# Designing a nanobody against the flagellar chaperone FliS

The target is the flagellar secretion chaperone FliS from Bacillota.

Target sequence: MKRGDSMDRYSNGYEVYQENQISTSSRSGLLLMLYDGALKFLRFALTAMEEKKVEEAHGNLVKVQDILNELMATLNFDAGEIAGKLYSLYEYMNQELIDANIQKDSEKVEKVYGMLEELRNAWAKAMDPA

Starting nanobody (both chains are numbered sequentially): QVQLVETGGGLVQAGGSLRLSCAASGNTSSIVITGWFRQAPGKQRELVAAIRSDGSTGYADSVKGRFTISRDNTKGSVYLQMNSLKPEDTAVYYCAAIYRDSSGRYRRYWGRGTQVTVSS

The predicted pose of the binder on its target:
């Protein structure tokens, strides 16, 4: 599953230049899009769990795990201790969602939602102090 | 597909050293991060050290200066050199990797773990 796949379709040099300028300003935007996507899929999973739509809940939780794996895979350890802490936190979230799906425990899903929302807001503030 | 096997655990006296090995097999060129986690009985699993495919590393505060993670790129093996061991380092140590599968998705694999016991 990919959120920004439209960038790989450009074949025009001017369009590549324009996309590169958008990409420069949107690196923080791409991170926030991953968080926003995960939050969206968590909300869909919660709704599906309330409606007892087991397959729909499972599918949405797996999409969140895919996003968490991408966040883990793209961590920059040269940024210091925070990268290791984020890696541990994303792994914890992955396990909580696996357990939530097995146990049908929406409280675990809501906990991960809150944790991701706090992280998303912290990143948004740090990246765009306007 | 990636598989991981840990070796090198055992019983050691406080102050001693151990070297853990994580042997990777399968499509090891697809691995982007390998990490060591540990879990003591009744405790939550915690990251100990990690190494990216570009060689950058990260460590938990509790092990900095005592543990070193490294990789043999030709074999795809990852090592954890553990020096100045303390009883609180006693745990099952797991090797874990994030790899990119053939469809381009990031996947996780966990080894089965190796016991490290540090006696006083």
């Amino acid at each position: 599953m990919k959120r920004g796949d439209s960038m790989d379709r450009y074949s025009n040099g001017y369009e590549v230049y324009q996309e590169n300028q958008i990409s420069t300003s949107s690196r923080s935007g791409l991170l926030l899009m991953l968080y926003d996507g995960a939050l969206k899929f968590l909300r869909f999973a919660l709704t599906a769990m309330e409606e007892k739509k087991v397959e729909e809940a499972h599918g949405n939780l797996v999409k969140v795990q895919d996003i968490l794996n991408e966040l883990m895979a793209t961590l920059n350890f040269d940024a210091g201790e925070i990268a290791g802490k984020l890696y541990s936190l994303y792994e914890y979230m992955n396990q909580e969602l696996i357990d939530a799906n097995i146990q049908k425990d929406s409280e675990k899903v809501e906990k991960v939602y809150g944790m991701l929302e706090e992280l998303r807001n912290a990143w948004a503030k740090a990246m765009d102090p306007a | 597909q990636v598989q991981l096997v840990e070796t090198g655990g055992g019983l050691v006296q406080a102050g001693g050293s151990l070297r853990l090995s994580c042997a990777a097999s399968g499509n090891t060129s697809s691995i982007v991060i390998t990490g060591w986690f540990r879990q003591a009985p009744g405790k939550q699993r915690e990251l100990v050290a990690a190494i990216r495919s570009d060689g950058s590393t990260g460590y938990a505060d509790s092990v900095k200066g005592r543990f070193t993670i490294s990789r043999d790129n030709t074999k795809g093996s990852v090592y954890l050199q553990m020096n100045s061991l303390k009883p609180e380092d006693t745990a099952v140590y797991y090797c874990a990797a994030i790899y990119r599968d053939s469809s381009g998705r990031y996947r996780r694999y966990w080894g089965r773990g190796t016991q490290v016991t540090v006696s006083s």

All structures and binding effects here are computed estimates that experiments would have to confirm.

## Variant 1

Problem: What happens when the binder's Ile33, in CDR1, is changed to Phe?

Solution: Predicted binding is greatly reduced. Ile33 rests against the target's Ala73 and Tyr87, whereas the variant has no reliable docked position. Phe is also hydrophobic, but its rigid ring may fit poorly in these surroundings.

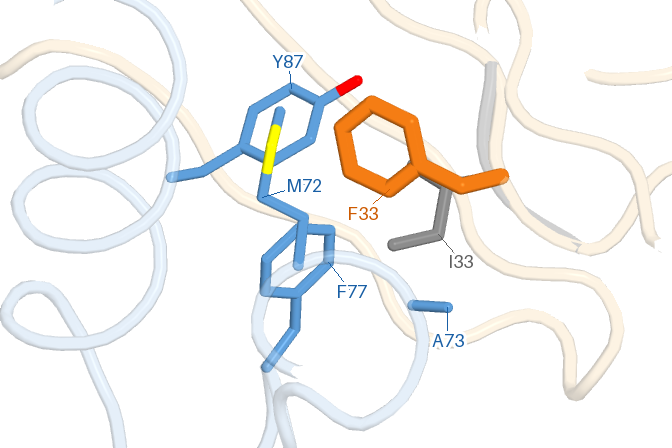
Ile33 to Phe is overlaid on the earlier pose near target Met72, Ala73, Phe77 and Tyr87, with the old side chain gray, the new one orange and target residues blue. Throughout, dashed lines are the polar contacts of just the one model drawn; a bond that most other predictions lack is treated as absent in the text.

## Variant 2

Problem: How does the binder fare with Ile98 to Asn in CDR3?

Solution: The swap is predicted to be very harmful. Ile98 lies against the target's Met72 and Tyr87, and with Asn the binder cannot be placed with confidence. A polar amide is probably a poor partner for this hydrophobic patch.

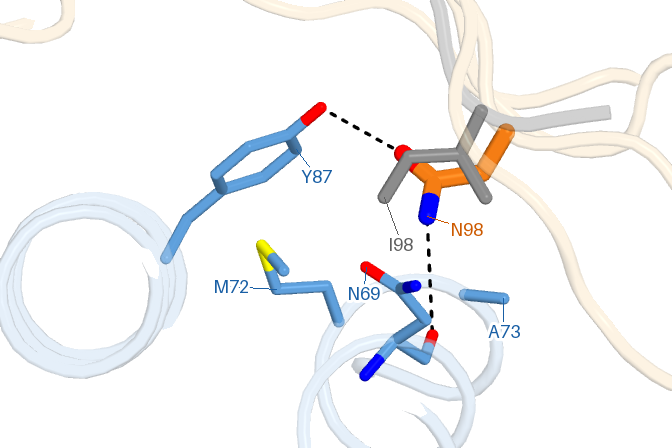
Ile98 to Asn is shown with target Asn69, Met72, Ala73 and Tyr87.

## Variant 3

Problem: What follows from combining Ile33 to Trp with Ile98 to Phe in the binder?

Solution: Predicted binding is essentially unchanged, and the starting design remains the running best. Trp33 keeps the contacts with target Ala73 and Tyr87, reaches Phe77, and hydrogen-bonds to the backbone of Met72 and Ala73. Phe98 keeps target Tyr87 but loses Met72. Other contacts shift too, so gains and losses may cancel. Since Trp fits in this pairing, size alone is unlikely to explain the Phe33 result.

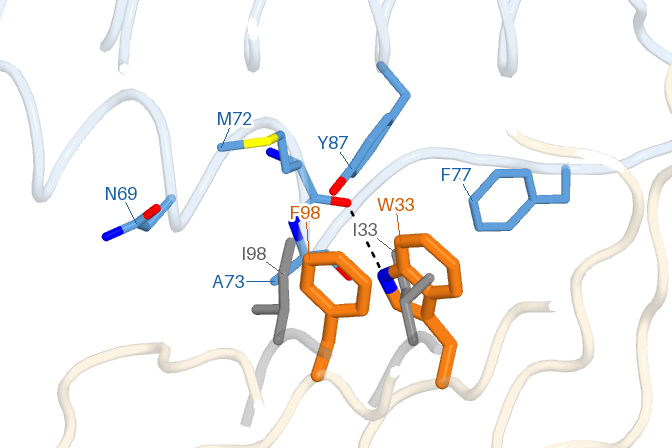
Ile33 to Trp and Ile98 to Phe appear with target Asn69, Met72, Ala73, Phe77 and Tyr87.

## Variant 4

Problem: What do Arg105 to Gln and Tyr106 to Trp do together in the binder's CDR3?

Solution: Predicted binding is reduced. Arg105 forms a salt bridge with target Asp66, while Gln105 finds no lasting partner. Trp106 still covers target Asn69, Glu70 and Ala73, but trades a backbone hydrogen bond to Asn69 for a bond to Glu70. Binder Lys64 also loses its salt bridge to target Glu81. Either swap could be responsible.

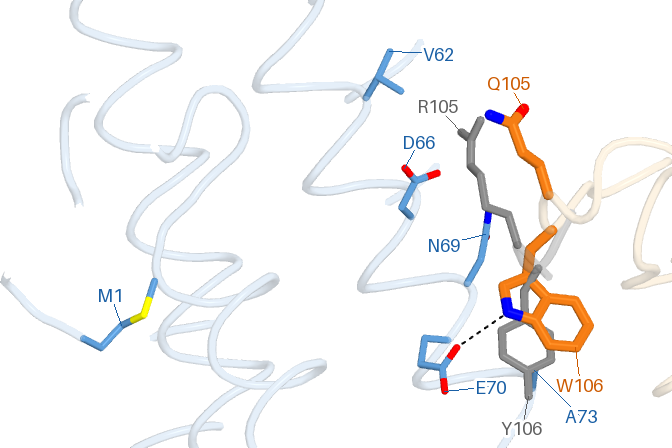
Arg105 to Gln and Tyr106 to Trp are drawn with target Asp66, Asn69, Glu70 and Ala73.

## Variant 5

Problem: How does the binder respond to Tyr59 to Phe in CDR2 plus Ile98 to Asp?

Solution: The pair is predicted to be very harmful, leaving no dependable pose. Tyr59 only grazes target Glu81, whereas Ile98 sits on target Met72 and Tyr87. Burying a charge there is the likelier cause, in line with the Asn98 result, though neither swap is tested alone.

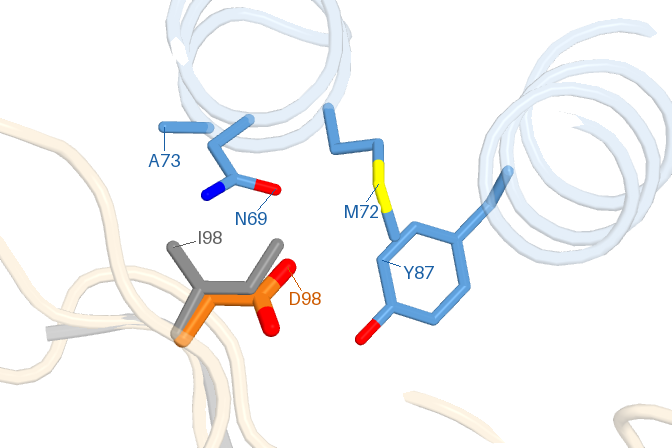
Ile98 to Asp is overlaid on the earlier pose beside target Asn69, Met72, Ala73 and Tyr87.

## Variant 6

Problem: What is the effect of Arg107 to Leu in the binder's CDR3?

Solution: This swap is predicted to be harmless, but it does not displace the running best. Both side chains merely brush target Asn69, which suggests that the charge contributes little in this design.

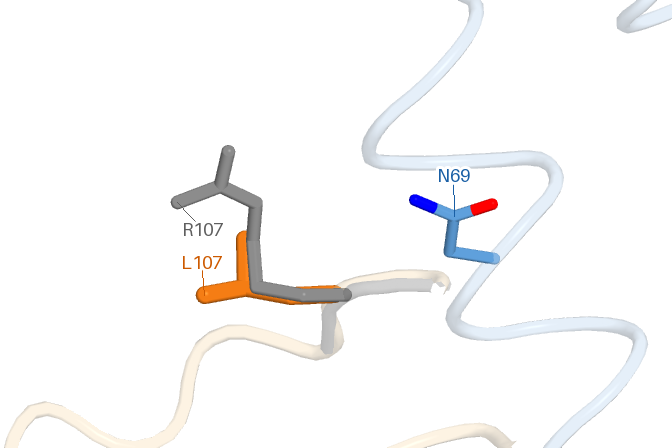
Arg107 to Leu is shown beside target Asn69.

## Variant 7

Problem: What does Tyr106 to Arg do to the binder?

Solution: Predicted binding is reduced. Arg106 keeps the backbone hydrogen bond to target Asn69 and the contacts with Asn69, Glu70 and Ala73, even adding a salt bridge to Glu70. Binder Val32, however, loses target Ala73. The contacts do not clearly explain the drop; a flexible chain may cover this surface less well than a compact ring.

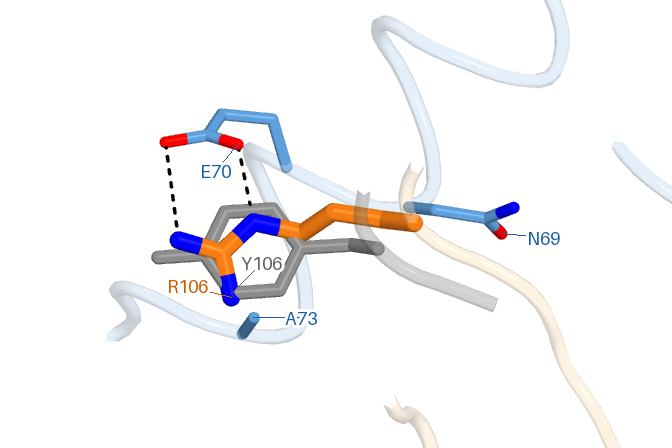
Tyr106 to Arg appears with target Asn69, Glu70 and Ala73.

## Variant 8

Problem: What happens with Arg108 to Asp in the binder's CDR3?

Solution: Predicted binding is sharply reduced. Arg108 lies along target Asn69 and Asn94 and forms a salt bridge with Glu91. With Asp, no convincing complex emerges, plausibly because a short, negative side chain replaces that attraction with repulsion.

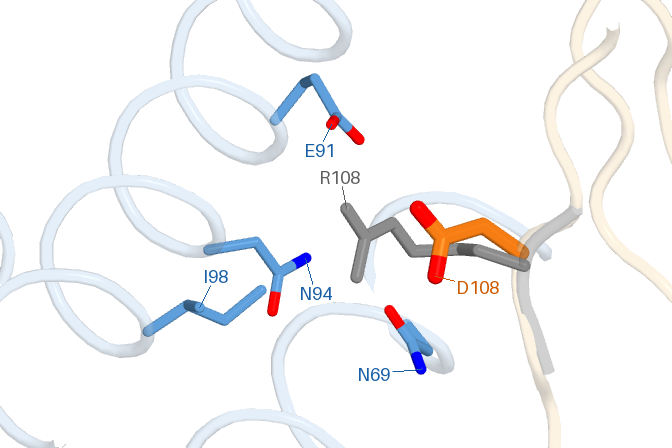
Arg108 to Asp is overlaid on the earlier pose near target Asn69, Glu91 and Asn94.

## Variant 9

Problem: How does Thr57 to Ser in the binder's CDR2 turn out?

Solution: Predicted binding is about the same, so the running best stands. Thr and Ser each make only glancing contact with target Phe77, and the lost methyl group seems to matter little.

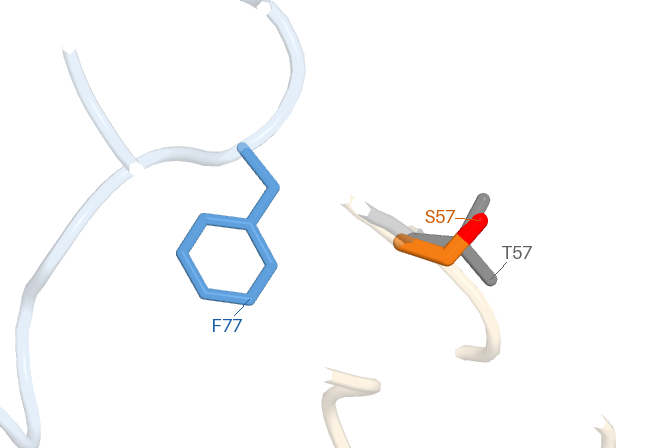
Thr57 to Ser is drawn next to target Phe77.

## Variant 10

Problem: What comes of pairing Arg105 to Met with Tyr106 to His in the binder?

Solution: Predicted binding is improved, and this variant becomes the running best. Met105 lies against target Asp66 in place of the salt bridge, and binder Arg107 now pairs with that acid. His106 keeps the backbone bond to target Asn69 and the packing on Asn69 and Ala73, while hydrogen-bonding to Glu70. Binder Ile98 and Arg108 also gain contact with target Ala73 and Met72, respectively. The loop may settle more snugly, but the credit cannot be divided here.

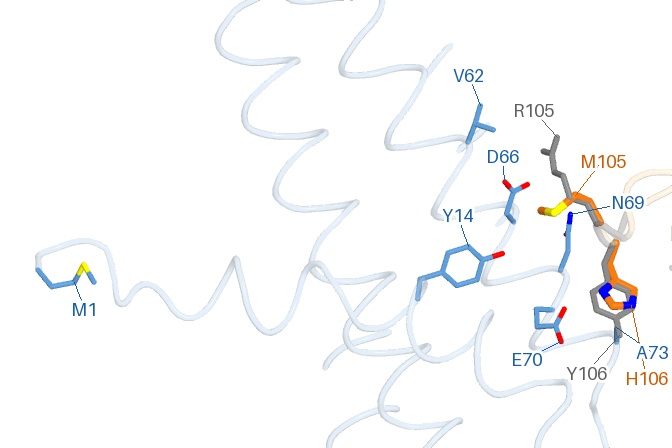
Arg105 to Met and Tyr106 to His are shown with target Asp66, Asn69, Glu70 and Ala73.

## Variant 11

Problem: What is the result of the binder swaps Gly35 to Asn in CDR1 and Ile51 to Gly in CDR2?

Solution: Together they are predicted to be very harmful, and the binder's placement becomes uncertain. Gly35 and Ile51 hardly reach target Tyr87 and Phe77, respectively, so lost contacts explain little. Crowding at position 35 or weaker support for the binder's fold at 51 could be responsible.

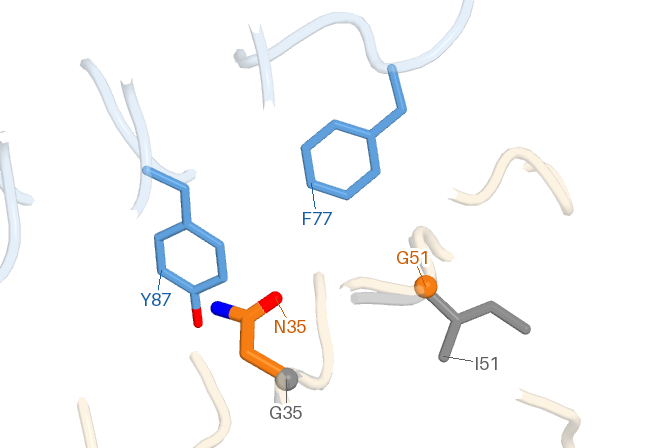
Gly35 to Asn and Ile51 to Gly are overlaid on the earlier pose near target Phe77 and Tyr87.

## Variant 12

Problem: How does the binder fare with Arg108 to His?

Solution: Predicted binding is greatly reduced. His108 hydrogen-bonds to target Tyr87 and Glu91, but gives up the Glu91 salt bridge and the contacts with Asn69 and Asn94. Binder Arg107 also loses its bridge to target Asp66. Short and mostly neutral, His apparently cannot supply the reach and charge of Arg.

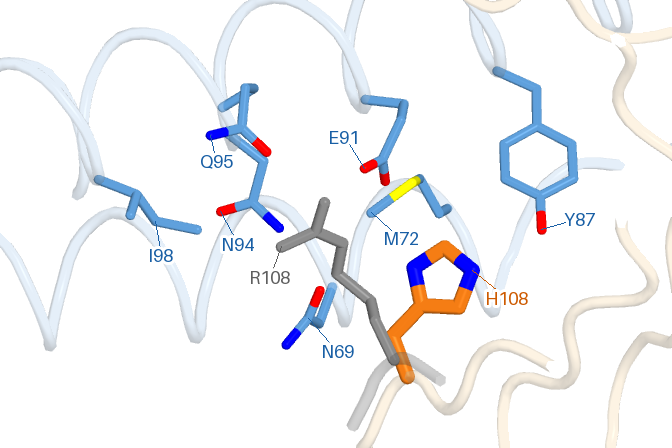
Arg108 to His appears with target Asn69, Met72, Tyr87, Glu91 and Asn94.

## Variant 13

Problem: What does Ile33 to Leu do in the binder?

Solution: The swap is predicted to be helpful and joins the running best. By now Ile33 touches target Ala73, Phe77 and Tyr87. Leu33 keeps both aromatic partners and exchanges Ala73 for Met72, which binder Arg108 releases. Leu branches farther from the backbone, which may let it fill this hydrophobic patch better.

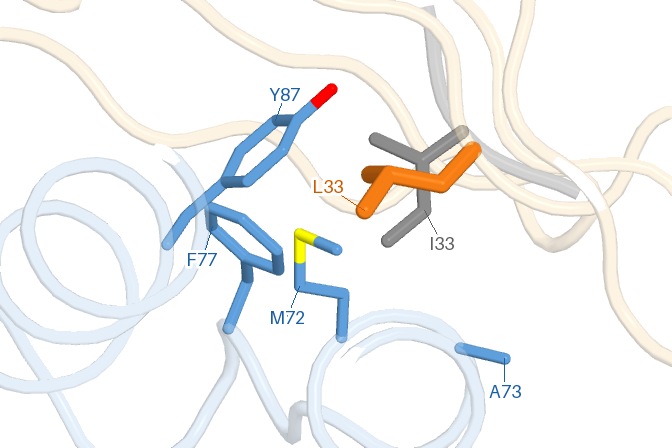
Ile33 to Leu is drawn with target Met72, Ala73, Phe77 and Tyr87.

## Variant 14

Problem: What happens when the binder carries Arg52 to Ile in CDR2 along with Arg107 to His?

Solution: Predicted binding is severely reduced, with no trustworthy pose. Arg52 rests on target Phe77 and hydrogen-bonds to the backbone of Ala73 and Leu75, bonds that an Ile side chain cannot make. His107 is also unlikely to preserve the salt bridge to target Asp66. Either loss, or both, may matter.

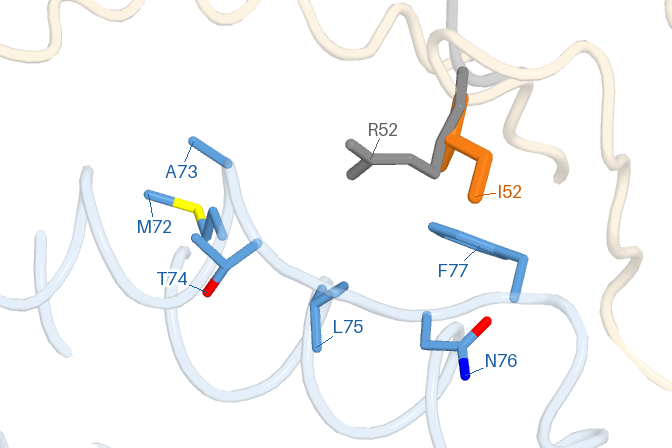
Arg52 to Ile is overlaid on the earlier pose near target Ala73, Leu75 and Phe77.

## Variant 15

Problem: What is the effect of Gly58 to Asn in the binder's CDR2?

Solution: Predicted binding is improved, making this the running best. Gly58 scarcely meets target Phe77, whereas Asn58 leans on that ring and hydrogen-bonds to the backbone of target Gly80. A small polar side chain seems well suited to a loop with an available backbone partner.

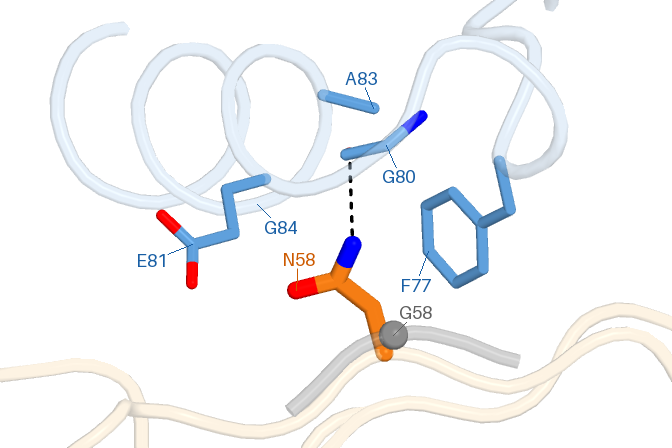
Gly58 to Asn is shown with target Phe77, Gly80, Glu81, Ala83 and Gly84.

## Variant 16

Problem: How does the binder respond to Leu33 to Val?

Solution: The swap is predicted to be harmful. Val33 retains target Phe77 and Tyr87 but loses Met72, and binder Ala50 no longer rests on target Tyr87. Val is probably too short to fill the space that Leu occupies.

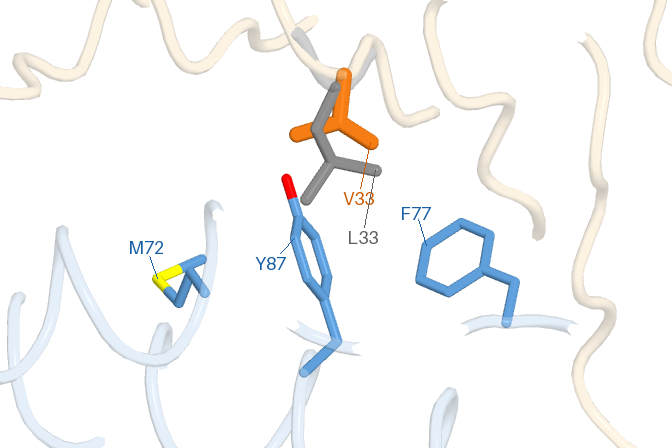
Leu33 to Val appears with target Met72, Phe77 and Tyr87.

## Variant 17

Problem: What follows from His106 to Tyr in the binder?

Solution: Predicted binding is essentially unchanged, and the running best keeps His. Tyr106 packs against target Glu70 instead of hydrogen-bonding to it, while the backbone bond to Asn69 and the contacts with Asn69 and Ala73 persist. This hints that Met105 drove the gain in variant 10, although the binder has changed since then.

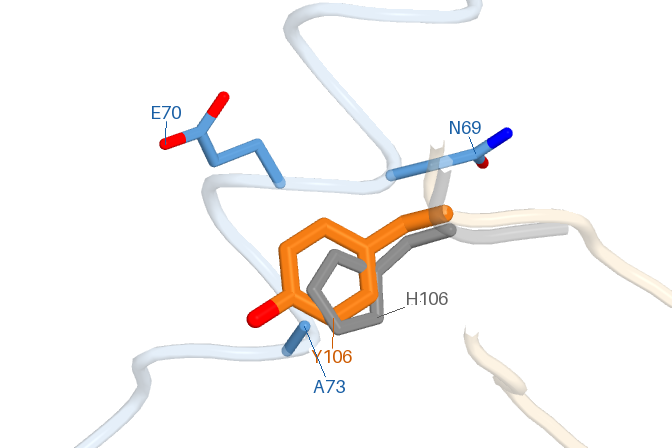
His106 to Tyr is drawn with target Asn69, Glu70 and Ala73.

## The resulting design

The best design overall is variant 15, which carries Ile33 to Leu, Gly58 to Asn, Arg105 to Met and Tyr106 to His. Its predicted binding is greatly improved over the start, and its interface is modelled with confidence.

Final sequence: QVQLVETGGGLVQAGGSLRLSCAASGNTSSIVLTGWFRQAPGKQRELVAAIRSDGSTNYADSVKGRFTISRDNTKGSVYLQMNSLKPEDTAVYYCAAIYRDSSGMHRRYWGRGTQVTVSS

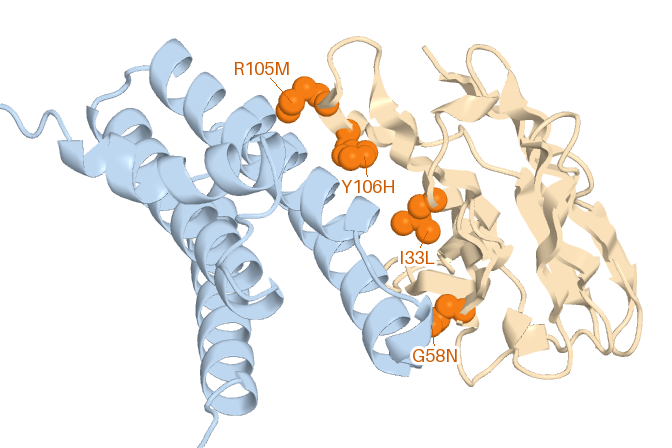
The final complex shows the target in pale blue, the binder in pale orange and the side chains that differ from the start as orange spheres.

## What FliS wants from a binder

The predictions favor hydrophobic side chains over the target's Met72, Ala73, Phe77 and Tyr87. Binder Leu33 and Ile98 supply them, supported by Val32, Phe37, Leu47 and Ala50. Polar or acidic residues at binder position 98 are disfavored, as are Val and a lone swap to Phe at 33.

Around that patch, the predictions favor binder Arg108 opposite target Glu91, with Asp and His both costly, and binder Asn58 bonding to the backbone of target Gly80. Binder Met105 with His or Tyr at 106 suits the helix running from target Asp66 to Ala73, while Arg106 fares worse despite its extra salt bridge. Binder Arg52, Arg107, Gly35 and Ile51 are prudent to keep, although the evidence for them comes from paired swaps.